The target is the glutathione S-transferase GST-6.0 from Pseudomonadota: MTITLYHAPGACSIATYVSLLEAGADFDVELISLAKKEQTSDRYKALNPKQKVPYLVVDGKGLSENAAILTWIASTYPDANLLPKDTFERARAISHMNWFSSGMHPHITRHFRTAKFCEIESAHEDIKAKAKAMFFEQMALVEQELDGRTWFFDHNTACDAYFFWVYDRALREDFDLSEFRNCTAHYEAMKERPNVQKALAHTQ

The starting binder is a 112-residue nanobody: EVQLVESGGGLVQAGGSLRLSCVASGITFGDEIQAWYRQPPGNERDWVATINGGSTYYADSVKGRFTVSRDNAKNTLYLQMNSLEPEDTATYYCWDALHKIWGQGTLVTVSS

Structure prediction before any mutation:
Amino acid sequence: MTITLYHAPGACSIATYVSLLEAGADFDVELISLAKKEQTSDRYKALNPKQKVPYLVVDGKGLSENAAILTWIASTYPDANLLPKDTFERARAISHMNWFSSGMHPHITRHFRTAKFCEIESAHEDIKAKAKAMFFEQMALVEQELDGRTWFFDHNTACDAYFFWVYDRALREDFDLSEFRNCTAHYEAMKERPNVQKALAHTQ
Amino acid sequence: EVQLVESGGGLVQAGGSLRLSCVASGITFGDEIQAWYRQPPGNERDWVATINGGSTYYADSVKGRFTVSRDNAKNTLYLQMNSLEPEDTATYYCWDALHKIWGQGTLVTVSS
């Protein structure tokens, strides 16, 4: 089985990279420089017309969307326990990953790339403020869920790798996350994991 | 030994149609990624179309005119090219993502 991950430093593909490492998978990583706009190259478009990372190619078959890729990894490497084994708890973990992808990530994007969503410059400050407020509402829910816990479930899962990136992306947007002490503790615990350190170090 | 062999190229007038074929030997096409590229004279190889499982994707320059398809029973990838324009003149190549191989190409010349 031949696995290639298309990854960009700083992108949500870090969650995929960490999860492949935690799975003990044999895989190759191809770096896609977003700064050089390599995601728009003809070579990458032929593989992935969505022009985004992560992208996984398994025996020549392409799979996009972080939550779907993480679910595939967990199913392919069941001994790594990357998702809960109980059917309903597994669905709750998938629900968390979708929450991160559709309920949290887009608010950061609206703050970060406001001009992509609105050409009216006088509206940008309000759009940024609303995006930040909506993100903080979701962070408050995560803060409550992590109270008294290290991980979202009984052990470290792909959900933790995904939220690690959500938190990290918010920090790079200069959001003040100091009120979210449980989320900060989770982020720091993830940073201590050897596979997280290994994935973060791969920048070129 | 694995080979991809394109055929169906030739000379056609603008507005015409051609159907290209890419036959695989030494492998069986499944649901992996295959793509068509083209290389206009004196230019770089450009992406044309991709098939990935049951989903198809096209470059903006050919969207609505070209259709990629695959017949696994015949082990063949197709490119149906309609409403051809002189700018479509190129050598067309088949590519398989699983084996990372190219065909030899088939020349399409569209006259005005």
């Amino acid at each position: 089985m031949t696995i290639t991950l298309y990854h960009a430093p700083g992108a949500c593909s870090i969650a995929t990279y960490v999860s492949l490492l935690e799975a003990g998978a044999d895989f190759d990583v191809e770096l896609i420089s977003l700064a050089k706009k390599e995601q728009t190259s003809d070579r990458y478009k032929a593989l992935n017309p969505k022009q985004k990372v992560p992208y996984l190619v398994v025996d020549g078959k392409g799979l996009s969307e972080n939550a779907a890729i993480l679910t595939w990894i967990a199913s392919t490497y069941p001994d790594a326990n990357l998702l809960p084994k109980d059917t309903f708890e597994r669905a709750r973990a998938i629900s968390h990953m979708n929450w991160f992808s559709s309920g949290m990530h887009p608010h950061i994007t609206r703050h970060f790339r406001t001009a992509k969503f609105c050409e009216i410059e006088s509206a940008h400050e309000d759009i940024k403020a609303k995006a930040k407020a909506m993100f903080f509402e979701q962070m408050a829910l995560v803060e409550q869920e992590l109270d008294g816990r290290t991980w979202f479930f009984d052990h470290n899962t792909a959900c933790d790798a995904y939220f690690f990136w959500v938190y990290d992306r918010a920090l790079r947007e200069d959001f003040d996350l100091s009120e979210f002490r449980n989320c900060t503790a989770h982020y720091e615990a993830m940073k201590e994991r050897p596979n997280v350190q290994k994935a973060l170090a791969h920048t070129q | 030994e694995v080979q991809l062999v394109e055929s169906g190229g030739g000379l056609v007038q603008a507005g015409g149609s051609l159907r290209l074929s890419c036959v695989a030997s030494g492998i069986t096409f499944g649901d992996e990624i295959q793509a068509w590229y083209r290389q206009p004279p004196g230019n770089e190889r450009d992406w044309v179309a991709t098939i990935n499982g049951g989903s198809t994707y096209y470059a903006d320059s050919v969207k609505g005119r070209f259709t990629v398809s695959r017949d696994n029973a015949k082990n063949t990838l197709y490119l149906q090219m309609n409403s051809l324009e002189p700018e479509d003149t190129a050598t067309y190549y088949c590519w398989d993502a699983l084996h990372k191989i190219w065909g030899q190409g088939t020349l399409v010349t569209v006259s005005s």

The site spans a helical stretch of the target (Asp42, Lys45, Ala46, Leu47), Pro49 in the following loop, and two strands joined by a turn at Asp59 and Gly60. The nanobody lays framework Trp47 against the helix, reaches both helix and strands with CDR2, and meets the turn with CDR1 and CDR3. Numbering is sequential along each chain, with no antibody scheme. All structures and binding outcomes here are computed, and none has been measured.

First comes Y57A, which is predicted to bind more strongly than the starting design. Binder Tyr57, in CDR2, rests against target Pro49, and alanine keeps that contact. The ring seems dispensable, though the contacts don't explain why removing it helps. Y57A is carried forward.

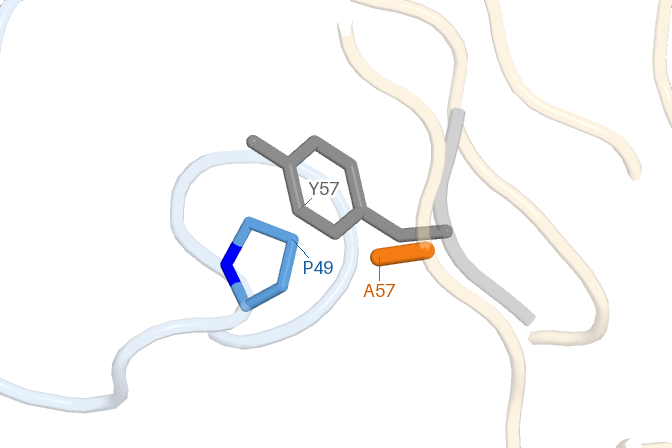
Y57A beside target Pro49, with the old side chain in gray, the new one in orange and the target in blue. Here and below, any dashes link polar atoms that lie close in one sampled model; the text counts only contacts that most of the models share.

In this model, I33M+A97P appears to leave the binder far worse at binding the target. In the running best, CDR1 Ile33 touches target Leu47 and shares a backbone hydrogen bond with target Gly60, which CDR3 Ala97 only grazes. The mutant cannot be placed reliably on the target. A flexible methionine, a backbone-constraining proline or both could be responsible.

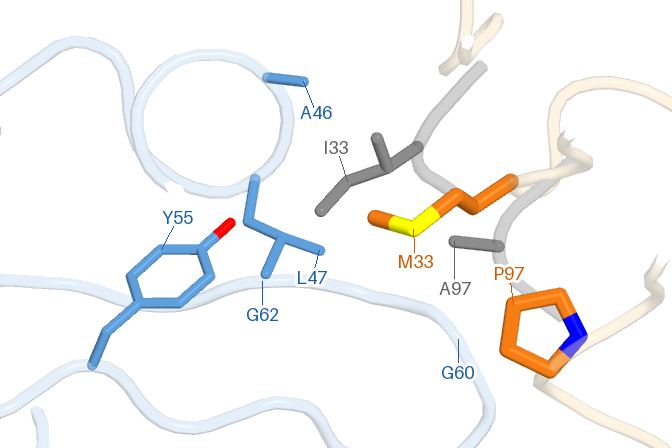
I33M+A97P with target Ala46, Leu47, Tyr55, Gly60 and Gly62.

All told, the A97Y mutant is expected to bind more strongly. Where alanine hardly reaches the target, tyrosine lies against target Leu47 and Val57 and hydrogen-bonds to target Tyr6. A ring with a polar tip plausibly suits this hydrophobic patch with a hydroxyl beside it. Binder Ile33 switches from target Leu47 to Val57, binder Tyr37 leaves target Ala46, and binder Asp46 no longer sits near the like charge of target Asp42. A97Y joins the running best.

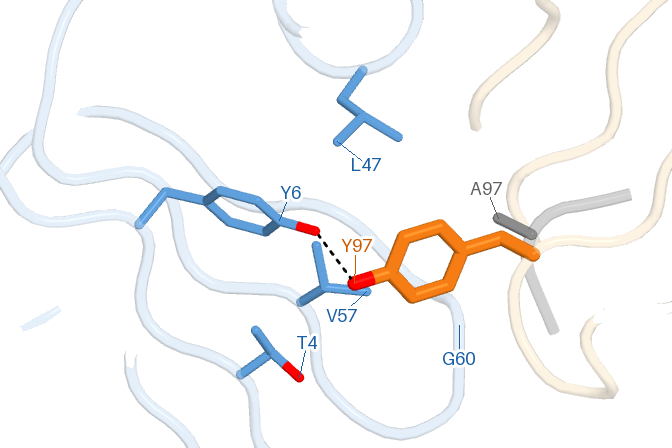
A97Y among target Thr4, Tyr6, Leu47, Val57 and Gly60.

For I33F, the predicted outcome is a large loss of affinity. Binder Ile33 now sits against target Val57 while its backbone bonds to target Gly60, and with phenylalanine no convincing complex emerges. The ring may be too bulky for a spot where the two backbones come so close.

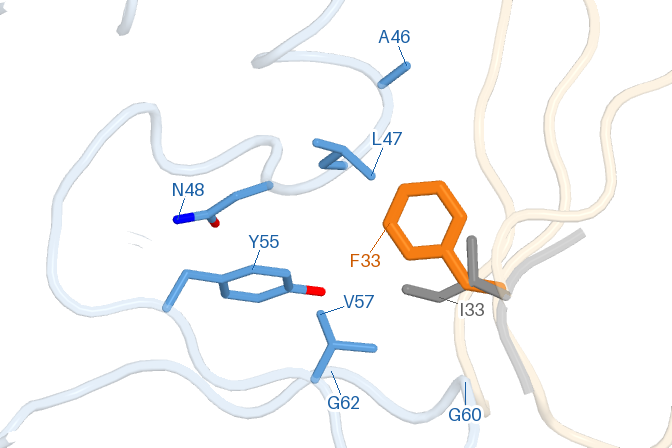
I33F with nearby target residues, including Leu47, Tyr55, Val57 and Gly60.

Next is N52Y, modelled as binding more weakly than the running best. Asn52 in CDR2 hydrogen-bonds to target Tyr55 and the backbone of target Gly62. Tyrosine gives up both, bonding instead to the backbone of target Lys45 and lying along Ala46 through Pro49, while binder Ala57 loses its touch on that proline. The added surface apparently cannot replace the amide's bonds to the strands.

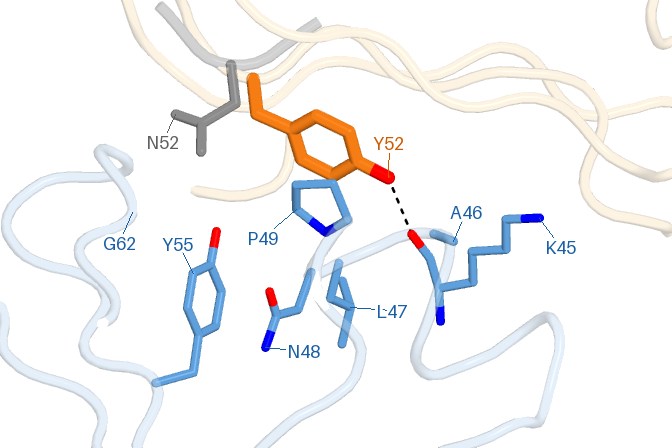
N52Y with target Lys45 through Pro49, Tyr55 and Gly62.

A35I appears, in the model, to make the binder better at binding the target. Ala35 in CDR1 has no steady contact, whereas isoleucine reaches target Ala46, and binder Tyr97 now also leans on target Tyr6. The larger hydrophobic side chain probably fills a gap beside the helix. The mutation is kept.

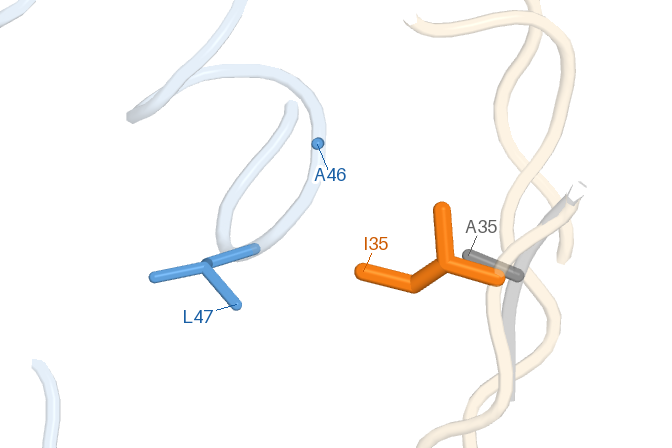
A35I next to target Ala46 and Leu47.

On balance, the E32P mutant is computed to bind more weakly. Glu32 in CDR1 touches target Gly60. Proline keeps that contact and adds target Lys61, and binder Tyr97 also picks up target Gly60. These contacts don't account for the loss, though proline might strain the backbone next to binder Ile33.

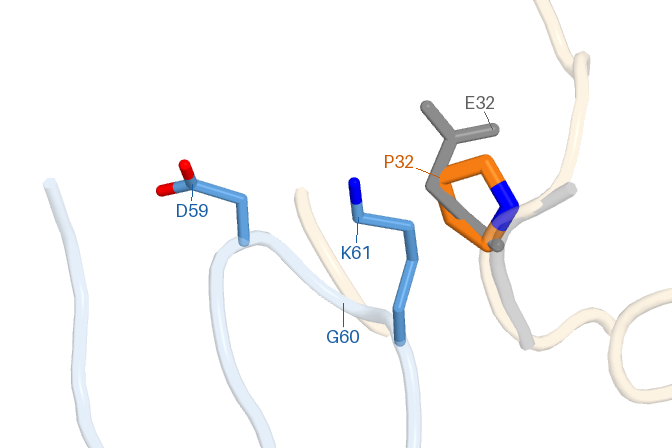
E32P beside target Asp59, Gly60 and Lys61.

The prediction for E32I+I35Y is a large drop in affinity. Both binder positions keep their target partners, Gly60 and Ala46 respectively, and binder Ile33 gains packing against target Gly60. However, binder Trp47 loses target Asp42, and binder Asn52 loses its bond to target Gly62. Tyrosine may wedge the surfaces apart, but the two mutations' effects cannot be separated.

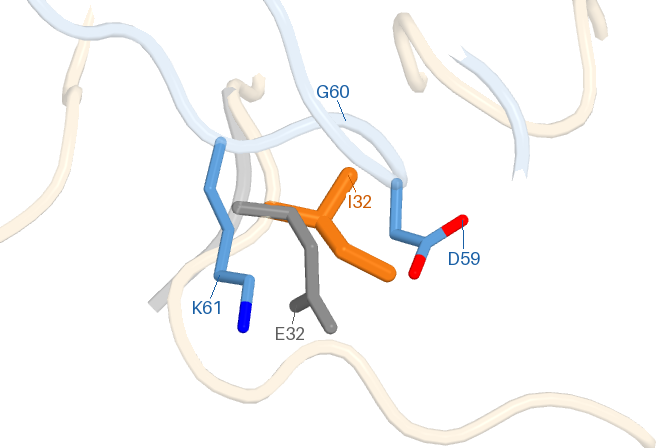
The E32I mutation with target Asp59, Gly60 and Lys61.

T50S+L98H gives a binder predicted to bind more strongly than the running best. In CDR2, serine keeps threonine's hydrogen bond to the backbone of target Ala46 but sheds the packing there. In CDR3, histidine covers target Asp59 and Gly60 as leucine does, and adds a hydrogen bond to the Asp59 backbone. Binder Glu32 and Asn52 gain contact with target Lys61 and Gly62 respectively, while binder Tyr97 keeps its bond to target Tyr6 but stops leaning on it. The new hydrogen bond is a plausible cause, although neither mutation is tested alone. Both are carried forward.

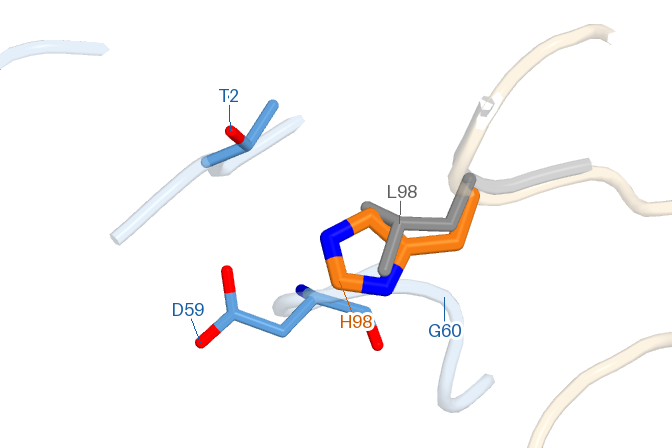
The L98H mutation with target Thr2, Asp59 and Gly60.

As modelled, I33T leaves the binder far worse at binding. Threonine is beta-branched like isoleucine, but smaller and polar, and no dependable binding arrangement is found. A hydroxyl is presumably a poor substitute for hydrocarbon against target Val57.

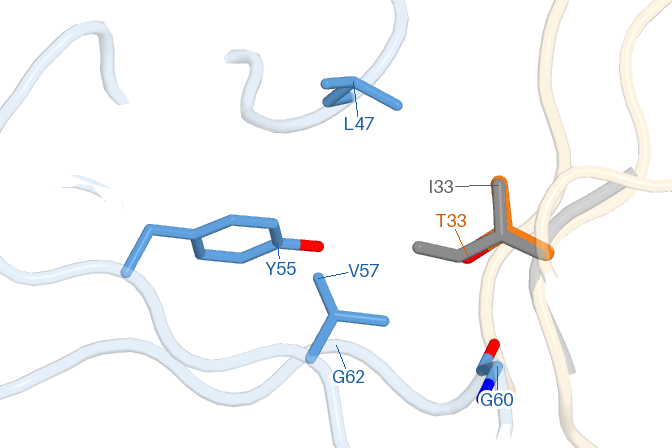
I33T laid onto the earlier design's pose, with target Leu47, Tyr55, Val57, Gly60 and Gly62.

Overall, the I35T+N52F mutant is expected to bind much more weakly. It puts a polar group where binder Ile35 meets target Ala46, and removes the amide of binder Asn52, the residue that bonds to target Tyr55 and Gly62. Either could hurt, and the modelled complex is too uncertain to say what survives.

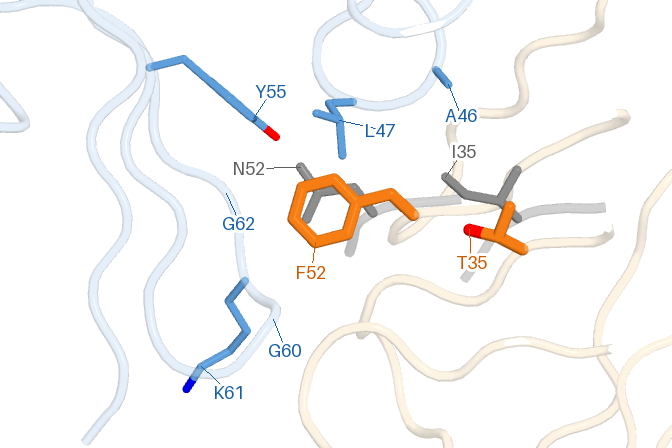
I35T+N52F with target Ala46, Leu47, Tyr55 and Gly60 through Gly62.

For Y97A, the computed outcome is a loss of affinity. Alanine touches only target Gly60, giving up target Tyr6, Leu47 and Val57. Binder Ile33 slips back from target Val57 to Leu47, and binder Asn52 loses its hold on target Gly62. This suggests that the tyrosine also helps seat the other loops.

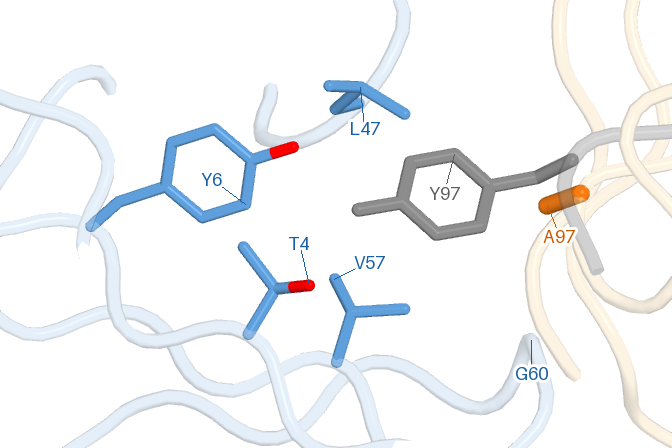
Y97A with target Thr4, Tyr6, Leu47, Val57 and Gly60.

With E32H+I35R, the binder is predicted to bind far more weakly than the running best. Binder Glu32 normally touches target Gly60 and Lys61, and binder Ile35 touches target Ala46, but the mutant has no trustworthy placement. Burying arginine's charge against an alanine is a likely cost, though the histidine may contribute.

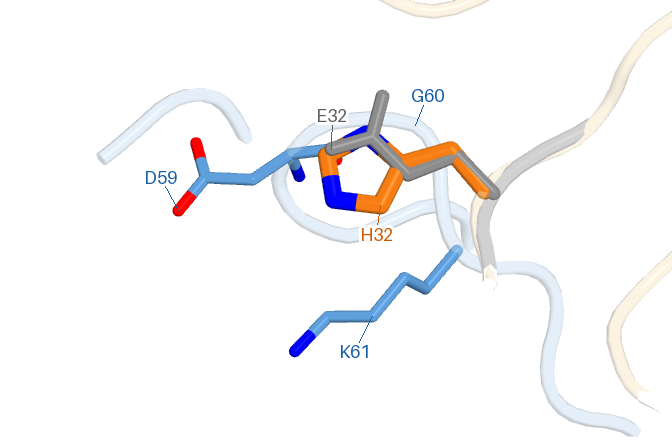
E32H laid onto the earlier design's pose, near target Asp59, Gly60 and Lys61.

In this model, I33V appears to make binding much worse. Valine keeps the backbone hydrogen bond to target Gly60 but, being one carbon smaller, no longer reaches target Val57. The backbone bond seems insufficient without that side-chain contact.

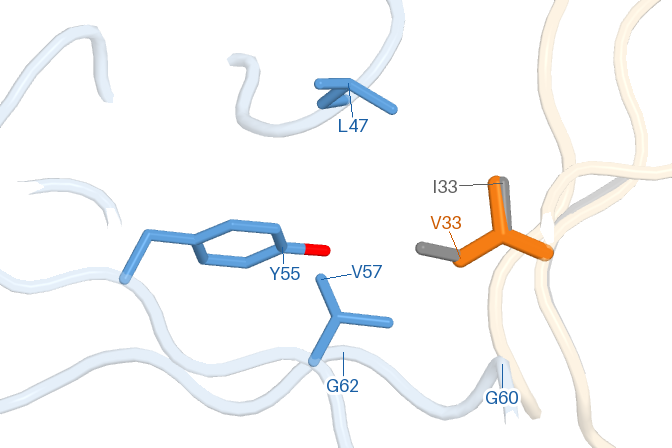
I33V among target Leu47, Tyr55, Val57, Gly60 and Gly62.

All told, the I33L mutant is computed to bind far more weakly. Leucine matches isoleucine in size and is similarly hydrophobic, yet yields no reliable complex in which to trace the contacts with target Val57 and Gly60. Together with the other replacements at this position, that points to a need for isoleucine's particular shape.

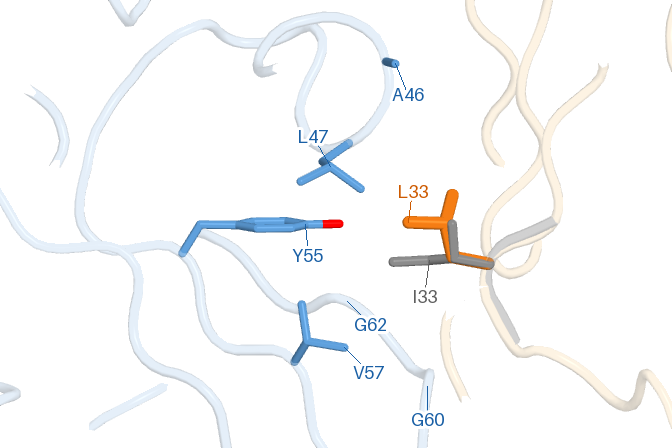
I33L laid onto the earlier design's pose, with target residues including Leu47, Tyr55, Val57 and Gly60.

Y97I brings a predicted loss of affinity. Isoleucine retains target Leu47 but misses target Val57, and its side chain cannot hydrogen-bond to target Tyr6. Binder Ile33 and Asn52 again lose target Val57 and Gly62 respectively. Hydrophobicity alone apparently does not replace tyrosine's reach and hydroxyl.

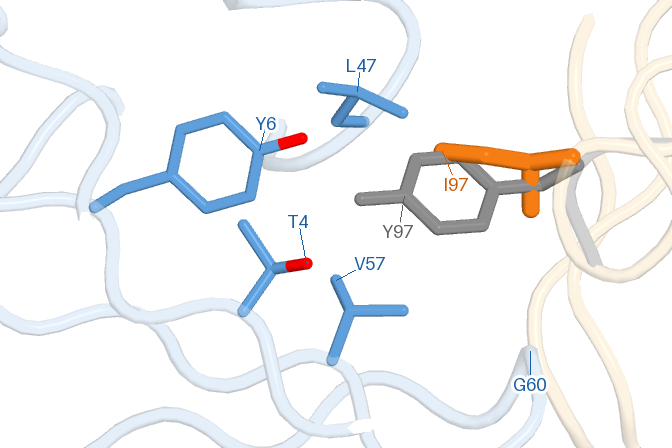
Y97I near target Thr4, Tyr6, Leu47, Val57 and Gly60.

Then comes Y97N, modelled as binding far more weakly than the running best. Asparagine only brushes target Leu47 and Val57 and makes no bond to target Tyr6. A short polar side chain may give up water beside this hydrophobic patch for nothing in return, which would explain a larger loss than with alanine or isoleucine.

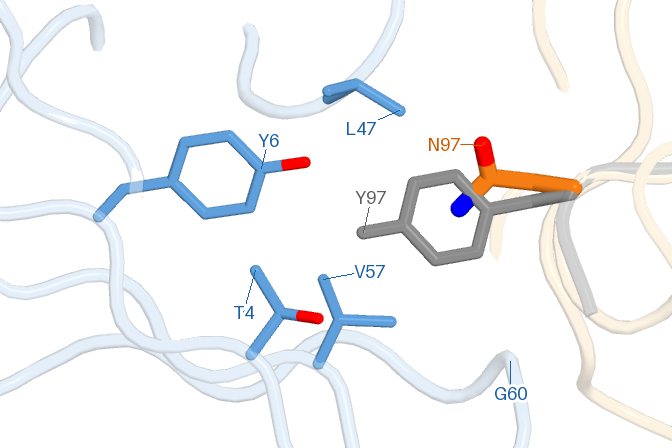
Y97N beside target Thr4, Tyr6, Leu47, Val57 and Gly60.

In the model, I35V+S50G appears to leave the binder much worse at binding. Both positions engage target Ala46, binder Ile35 by packing and binder Ser50 by a hydrogen bond to its backbone. Trimming both may loosen the grip on the helix, but no credible complex is found, and neither mutation can be blamed alone.

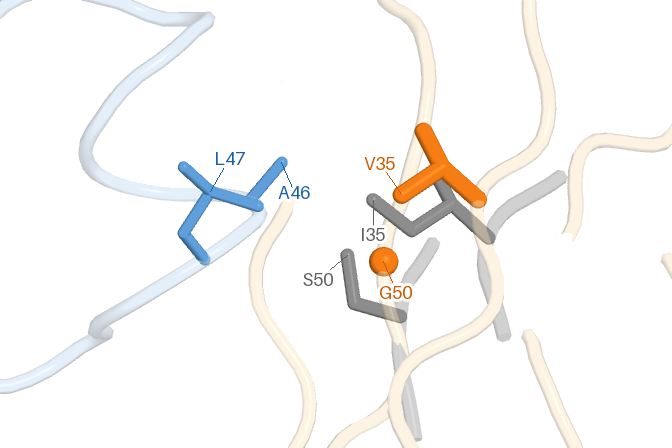
I35V+S50G next to target Ala46 and Leu47.

The best design overall is A35I+T50S+Y57A+A97Y+L98H, which has a confidently modelled interface and is predicted to bind far better than the start: EVQLVESGGGLVQAGGSLRLSCVASGITFGDEIQIWYRQPPGNERDWVASINGGSTAYADSVKGRFTVSRDNAKNTLYLQMNSLEPEDTATYYCWDYHHKIWGQGTLVTVSS

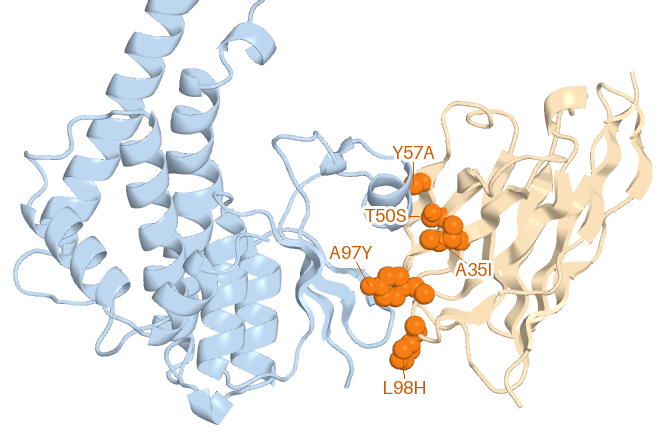
The final complex, with the target in pale blue, the binder in pale orange and side chains that differ from the start as orange spheres.

The predictions favor a closely fitted hydrophobic center with hydrogen bonds around it. Binder position 33 wants isoleucine, set against target Val57 with its backbone bonded to target Gly60. Binder position 97 wants tyrosine, covering target Leu47 and Val57 and bonding to target Tyr6. Isoleucine at binder position 35 suits target Ala46, alongside binder Trp47, which contacts the helix but is never varied. Asparagine is favored at binder position 52 for its bonds to target Tyr55 and Gly62, alanine does better than tyrosine at binder position 57, and binder Ser50 and His98, favored as a pair, both bond to the target's backbone.

The same predictions argue against reshaping binder Ile33, even conservatively, and against shorter side chains at binder position 97, especially a polar one. Aromatic rings at binder position 52 and proline at 32 are also disfavored. Bulkier, smaller, polar or charged replacements for binder Ile35 look risky too, although each is seen only alongside a second mutation.